Designing a minibinder for a MoaD/ThiS family protein

The target is a MoaD/ThiS family protein from an unclassified Nitrospirota bacterium, or possibly one domain of it: MVTVRLLGNLTAANGERVLEWELKEPTSLGQVLLAHQEEIPDVIRLWKETECMFTVGVRIAAESTVVKDGDMVKVTPHNSQFHAADFPFNISSDV

The starting design is a helical minibinder of 93 residues: SLLILKKVRDLLKKKLKEAFPEKGEEAQEMADSAYDFTVERKHLFSSASSLVNYFYFAMKVMIYGYFDSEEALEGFEKVFREVVEEVNKELNN

Computed backbone of the complex, before any changes:
């Protein structure tokens, strides 16, 4: 089973925020998402718009990232958690 | 700008080990992953500030997802602010 957890205000088509999908073999994240795209239309939309981030454990994942049985993929939309403010930090060399 | 981002990442990793003693290595791995993620997208950014802020937000997502804790997130934000302040002092010297 691969677990997919949707963060922020993101939900699956059925209203769930945690999805569990069977994998028969290690599979790229992109293929896993496409195989279940009817369950996650908002994730697919955000993915196509580059408005979300995927993580697996301590690593940021891309569509080419291979996921396996027991992995947890987290999906975070950019507009709810990443952009709380403009640029909170300023580097002095930017003049 | 990548030199500055690298300085930020290296100092952050040092401070993360001090701030999260039990999960410091995991936090350091997150910093490396967020750094690589940001560097892969460097063409989207025109300044050191934009690179550093993108790196910061990538780290926030990872800390949030890993620890599921507002306290951990607040601790990370404090550490990151200290890192930026120290880097800025170095740049002004």
């Amino acid at each position: 089973m691969v677990t997919v957890r949707l963060l922020g205000n993101l939900t699956a088509a059925n209203g769930e925020r945690v999805l569990e999908w069977e994998l028969k073999e290690p599979t790229s994240l992109g293929q896993v998402l496409l195989a279940h795209q009817e369950e996650i239309p908002d994730v697919i939309r955000l993915w196509k718009e580059t408005e979300c981030m995927f993580t697996v454990g301590v690593r940021i994942a891309a569509e080419s990232t291979v996921v396996k049985d027991g992995d947890m993929v987290k999906v975070t939309p950019h507009n709810s958690q990443f952009h709380a403010a403009d640029f909170p930090f300023n580097i002095s060399s930017d003049v | 700008s990548l030199l500055i981002l690298k300085k930020v990442r290296d100092l952050l990793k040092k401070k993360l080990k001090e701030a999260f003693p039990e999960k410091g290595e995991e936090a350091q791995e997150m910093a490396d992953s967020a750094y690589d993620f940001t560097v892969e997208r460097k063409h989207l950014f025109s300044s050191a500030s934009s690179l550093v802020n993108y790196f910061y937000f990538a780290m926030k997502v990872m800390i949030y997802g890993y620890f599921d804790s507002e306290e951990a997130l607040e601790g990370f934000e404090k550490v990151f602010r200290e890192v930026v302040e120290e880097v800025n002092k170095e740049l002004n010297n």

The site on the target has two main parts. One combines the strand residues Arg5, Met53, Lys74 and Thr76 with loops carrying Leu7, Val58, Arg59 and Ile60. The other is a long loop near the C terminus, the tail, where hydrophobic Phe82, Phe87, Pro88, Phe89 and Ile91 lead on to polar Ser92 and Asp94.

The binder's second helix lies against target residues 58 to 60, its fourth helix meets the tail, and its third helix spans both parts. All structures and effects on binding described here are computational predictions, not measurements. Each step makes one or more replacements in the reference, the best design so far, and is compared with it.

D68E is predicted to be very helpful. In the binder loop after the third helix, Asp68 forms a salt bridge with target Arg5. Glutamate carries the same charge on a side chain one carbon longer, and it keeps that bridge while adding one to target Lys74 and resting against Arg5 and Leu7. Binder Ser50 loses its packing against target Phe87, but the extra reach at position 68 seems to matter much more. This variant becomes the reference.

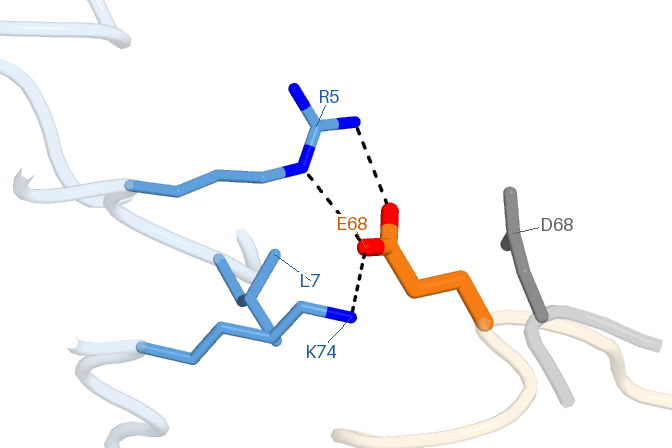
D68E beside target Arg5, Leu7 and Lys74, with the old side chain in gray, the new one in orange and target residues in blue. Each close-up shows one of several predicted models, with close polar atoms joined by dashes; the text follows the consensus of the predictions, so the two can differ.

M30D+F57Q scores far below the reference. Binder Met30, on the second helix, normally lies against target Val58, while Phe57, on the third, meets target Phe82 and Pro88. The variant has no reliably modelled position on the target, so its new contacts are unknown. Putting polar groups against these greasy surfaces is a likely cause, though the two replacements cannot be judged separately.

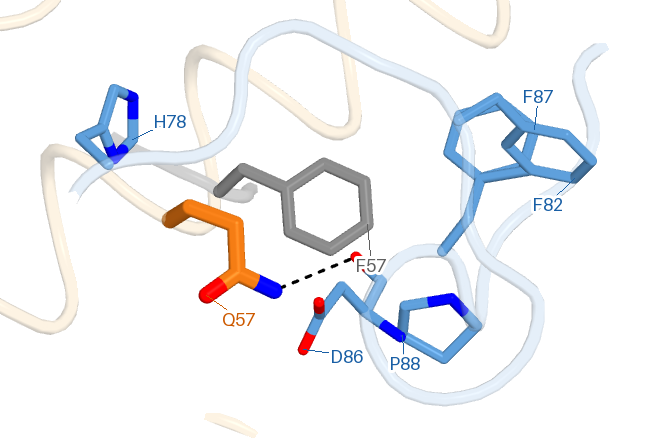
F57Q with target His78, Phe82, Phe87 and Pro88.

F37I is predicted to be very harmful. From the binder's second helix, Phe37 touches both Met53 and Ile60 of the target, whereas the smaller isoleucine reaches only Ile60. Binder Phe57 picks up Met53 and Lys60 engages target Gln81 and Phe82, while Glu68 slips off target Leu7. Removing the ring may leave space near Met53 that these adjustments fill poorly.

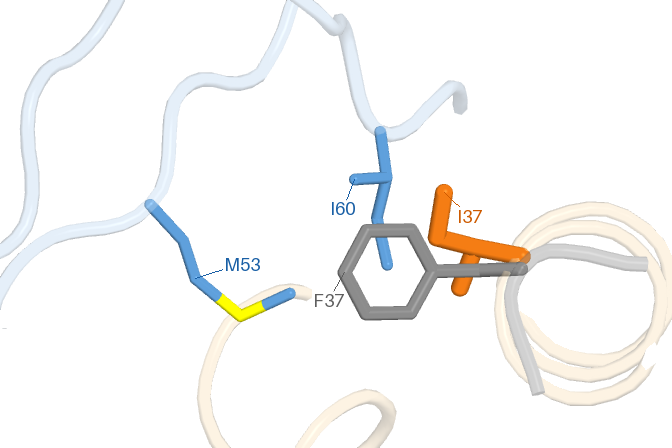
F37I with target Met53 and Ile60.

With S33D+E68Y, the design scores far below the reference. Ser33, on the binder's second helix, had a hydrogen bond to the backbone of target Ile60, and Glu68 had its salt bridges to target Arg5 and Lys74. No dependable arrangement of the complex emerges for the variant. An uncharged tyrosine cannot supply those bridges, which is a plausible cost, but the aspartate may contribute too.

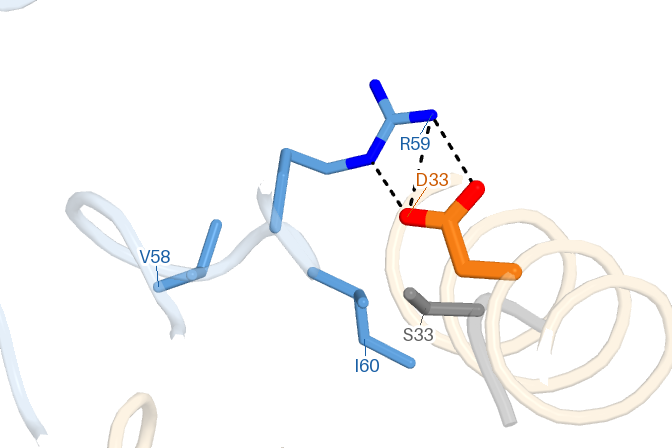
S33D with target Val58, Arg59 and Ile60.

The pair S47H+Y66S is predicted to do considerable harm. Binder loop position 47 only grazes target Asp94, whether it holds serine or histidine. At the end of the third helix, Tyr66 covers target Val58, while Ser66 merely brushes Lys74. Binder Glu68 also loses target Leu7. The contacts point toward the missing aromatic ring, although this step does not isolate it.

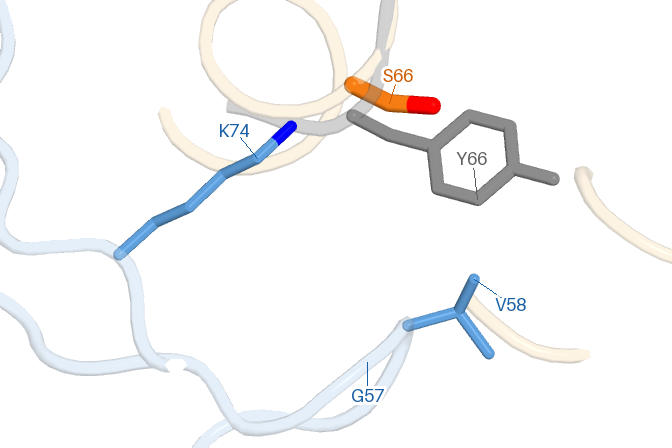
Y66S with target Gly57, Val58 and Lys74.

F37I+S49L also scores far below the reference. Ile37 again reaches target Ile60 but not Met53. Near the start of the binder's third helix, Ser49 hydrogen bonds to target Asp94 and the backbone of Ile91. Leucine exchanges these bonds for nonpolar contact with Phe87 and Ile91, and binder Ile4 and Ala48 let go of the tail. Since F37I is very harmful alone, the leucine's share is uncertain.

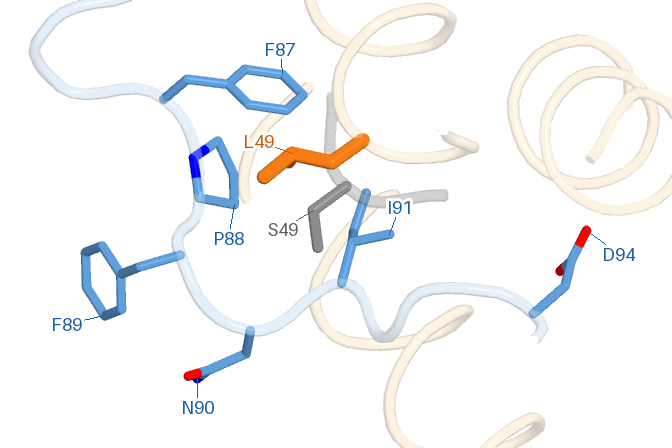
S49L with target Phe87, Ile91 and Asp94.

The prediction for S33D+F57L is strongly harmful. Binder Asp33 looks comfortable, keeping the hydrogen bond to the backbone of target Ile60 and adding a salt bridge to Arg59. Binder Leu57, however, touches target Phe87 in place of Phe82 and Pro88. A flat ring may fit this part of the tail better than a branched side chain, but neither replacement is tested alone.

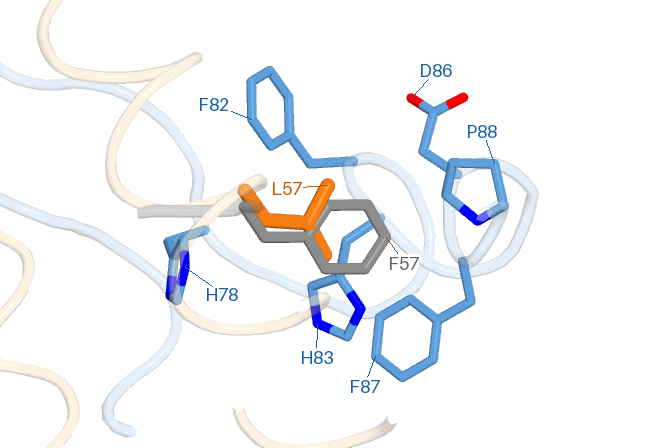
F57L with target Phe82, Phe87 and Pro88.

N53I scores below the reference. Asn53, on the binder's third helix, nestles against target Phe87 and Phe89 and hydrogen bonds to the Phe89 backbone. Isoleucine touches target Ala84 and Phe87 but loses Phe89, and its side chain cannot form a hydrogen bond. Even among aromatic neighbors, a polar group appears valuable when it has a backbone partner.

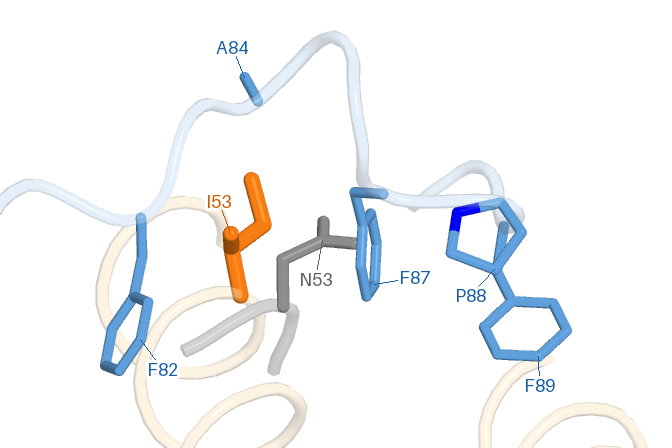
N53I with target Ala84, Phe87 and Phe89.

V52F+N88V is predicted to be harmful. Binder position 52, on the third helix, meets target Ile91 with either side chain. On the fourth helix, Asn88 hydrogen bonds to the backbone of target Asn90 and Ser92 and to the Ser92 side chain, whereas valine simply leans on Phe89. The binder also shifts on the target, and its Ile4 and Ala48 lose the tail. Added bulk, lost hydrogen bonds or both could be responsible.

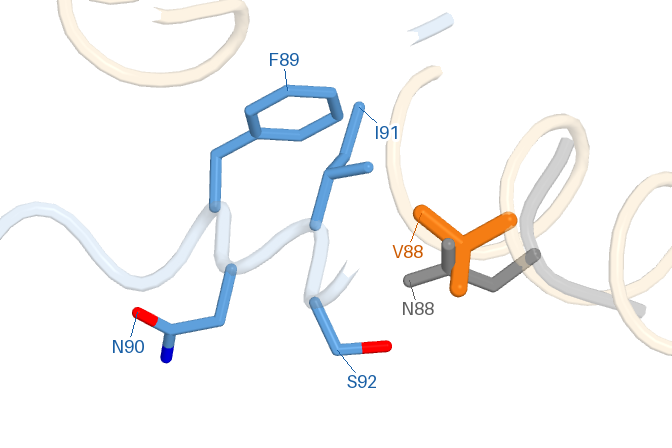
N88V with target Phe89, Asn90, Ile91 and Ser92.

N53W comes in below the reference. Like isoleucine at this binder position, tryptophan contacts target Ala84 and Phe87 and gives up both the packing and the backbone hydrogen bond with Phe89. The same loss with two very different shapes suggests that asparagine's small amide is what suits this spot.

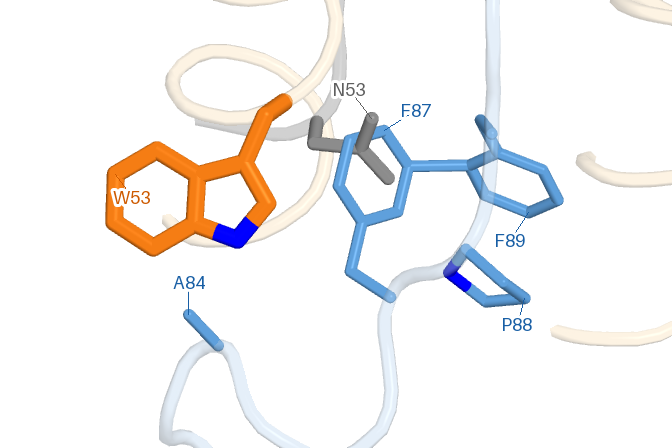
N53W with target Ala84, Phe87, Pro88 and Phe89.

Together, F57G+E68D are predicted to be very harmful. Glycine removes the binder ring that lay against target Phe82 and Pro88, leaving only faint contact with His78 and Phe82, and it tends to destabilize helices as well. Binder Asp68 holds no consistent target contact here. Undoing the helpful glutamate probably explains some of the drop, so the cost of glycine itself is unclear.

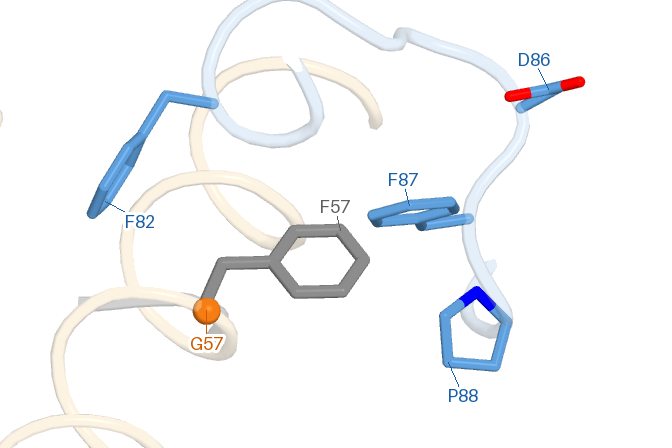
F57G with target Phe82, Phe87 and Pro88.

S47Y+N88T scores below the reference. Binder Tyr47 stays at the fringe of target Asp94, as serine does. Thr88 is polar but shorter than asparagine, and it only skims target Asn90 and Ile91, without the hydrogen bonds to Asn90 and Ser92. Binder Ser49 also loses its bonds to Asp94. A looser hold on the end of the tail is a reasonable explanation for the pair's result.

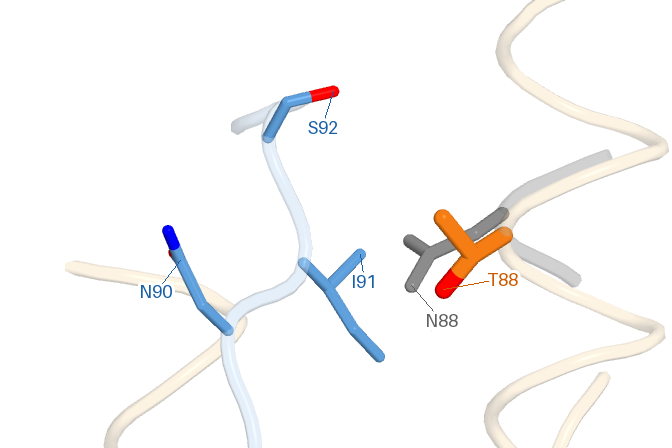
N88T with target Asn90, Ile91 and Ser92.

The charge reversal E68R is predicted to be harmful. Where binder Glu68 pairs with target Arg5 and Lys74, arginine loses the salt bridges and brings its own positive charge close to Arg5. This supports the idea that the patch prefers an acidic partner.

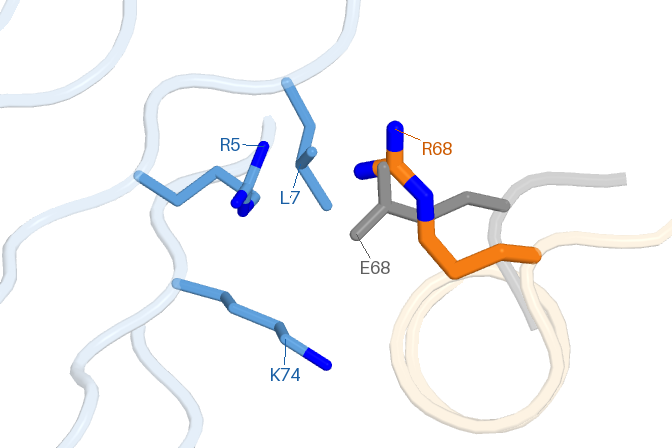
E68R with target Arg5, Leu7 and Lys74.

E68D+F80Y falls far below the reference. Binder Asp68 keeps the salt bridge to target Arg5 but no longer reaches Lys74 or Leu7. On the fourth helix, Tyr80 sits against target Phe89, as phenylalanine does. Given the large gap between aspartate and glutamate in the first step, the shorter acid could account for the result, leaving the effect of the added hydroxyl unresolved.

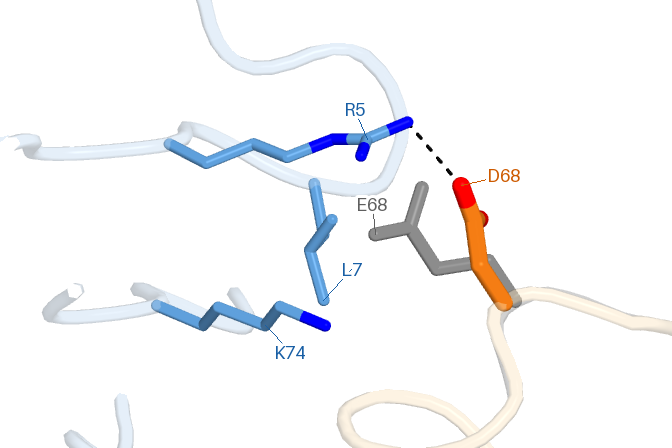
E68D with target Arg5, Leu7 and Lys74.

For F80W, the predicted effect is harmful. The larger ring loses target Phe89 and makes only glancing contact with Phe87. The disturbance spreads, as binder Tyr56 parts from target Pro88 and Phe89, and binder Arg81 from Phe89. Tryptophan seems too bulky for the cluster of side chains that surrounds this target residue.

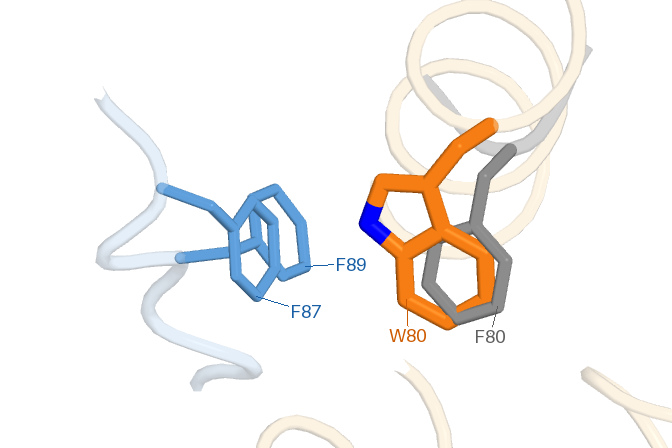
F80W with target Phe87 and Phe89.

S50A+A58L scores above the reference. Both replacements lie on the binder's third helix. Position 50 has only marginal contact with target Phe87 before and after. Ala58 touches target Phe82, but the longer leucine reaches Met53 and Ile60, while binder Lys60 and Leu73 take up Phe82 and Ser49 gains Phe87. Fuller packing at Met53 and Ile60 is a likely reason for the gain, though alanine's preference for helices may also help. Both replacements join Glu68 in the new reference.

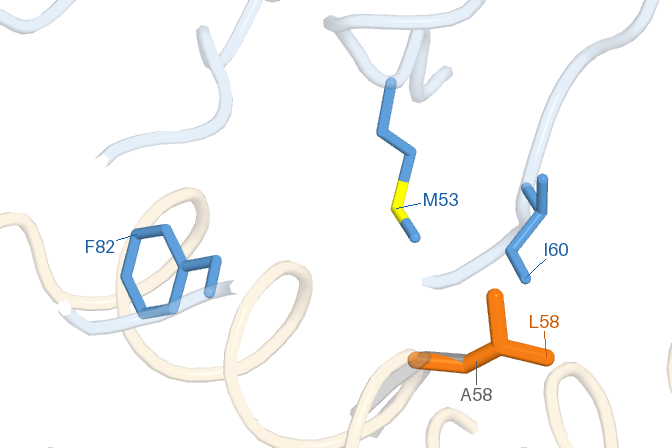
A58L with target Met53, Ile60 and Phe82.

F37V+L73V is predicted to be helpful. In the current reference, binder Phe37 contacts only target Ile60, and valine preserves that contact. On the fourth helix, Val73 gives up leucine's contact with target Phe82, and binder Glu70 loses a hydrogen bond to target Gln81. These contacts do not explain the improvement. They do suggest why a small residue at 37 is now acceptable when F37I was so costly: binder Leu58 may have taken over the ring's job at target Met53. Both replacements are kept.

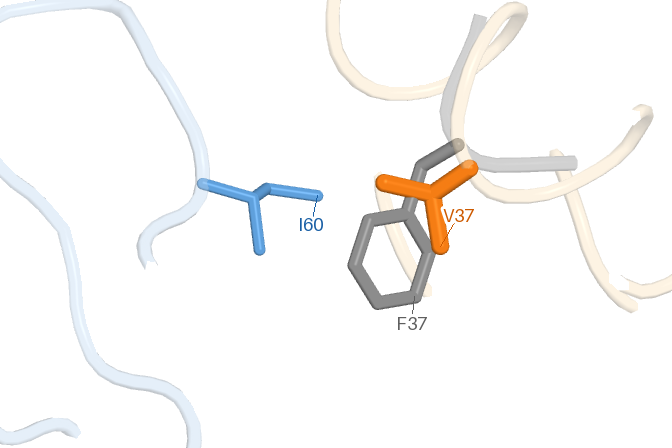
F37V with target Ile60.

The best design overall carries F37V+S50A+A58L+D68E+L73V, scores far above the start and has a confidently predicted interface. Its sequence is: SLLILKKVRDLLKKKLKEAFPEKGEEAQEMADSAYDVTVERKHLFSSASALVNYFYFLMKVMIYGYFESEEAVEGFEKVFREVVEEVNKELNN

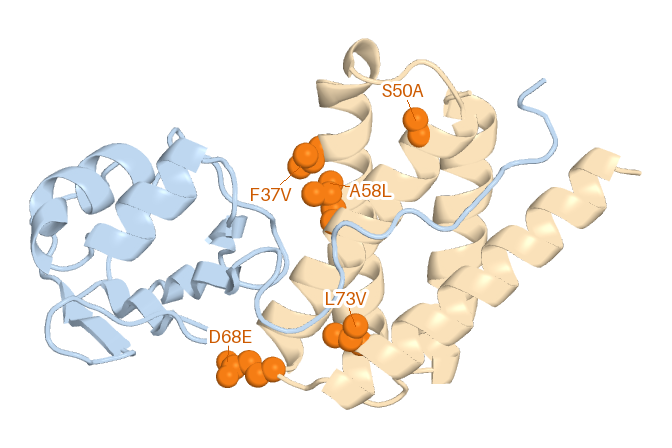
The whole final complex, with the target in pale blue, the binder in pale orange and side chains that differ from the start as orange spheres.

Around the target's strands, the predictions favor a long acidic side chain alongside well-filled hydrophobic packing. The clearest preference is for glutamate at binder position 68, where it reaches both target Arg5 and Lys74. Aspartate appears too short and arginine has the opposite charge. Target Met53 and Ile60 want nonpolar cover, supplied by binder Phe37 or, in the best design, by Leu58 with Val37, so those two positions are best chosen together. Paired replacements give more tentative support for keeping binder Met30 and Tyr66 against target Val58.

Along the tail, the predictions favor hydrogen bonds to the target backbone and rings of a fitting size. Binder Asn53 and Phe80, both against target Phe89, have direct support from single replacements. Ser49, Asn88 and the aromatic Phe57 also look worth keeping, though their evidence comes from pairs. The changes to avoid are trading the binder's backbone-binding polar groups for hydrophobic ones, enlarging position 80 to tryptophan, and shrinking position 37 without a residue such as Leu58 to cover target Met53.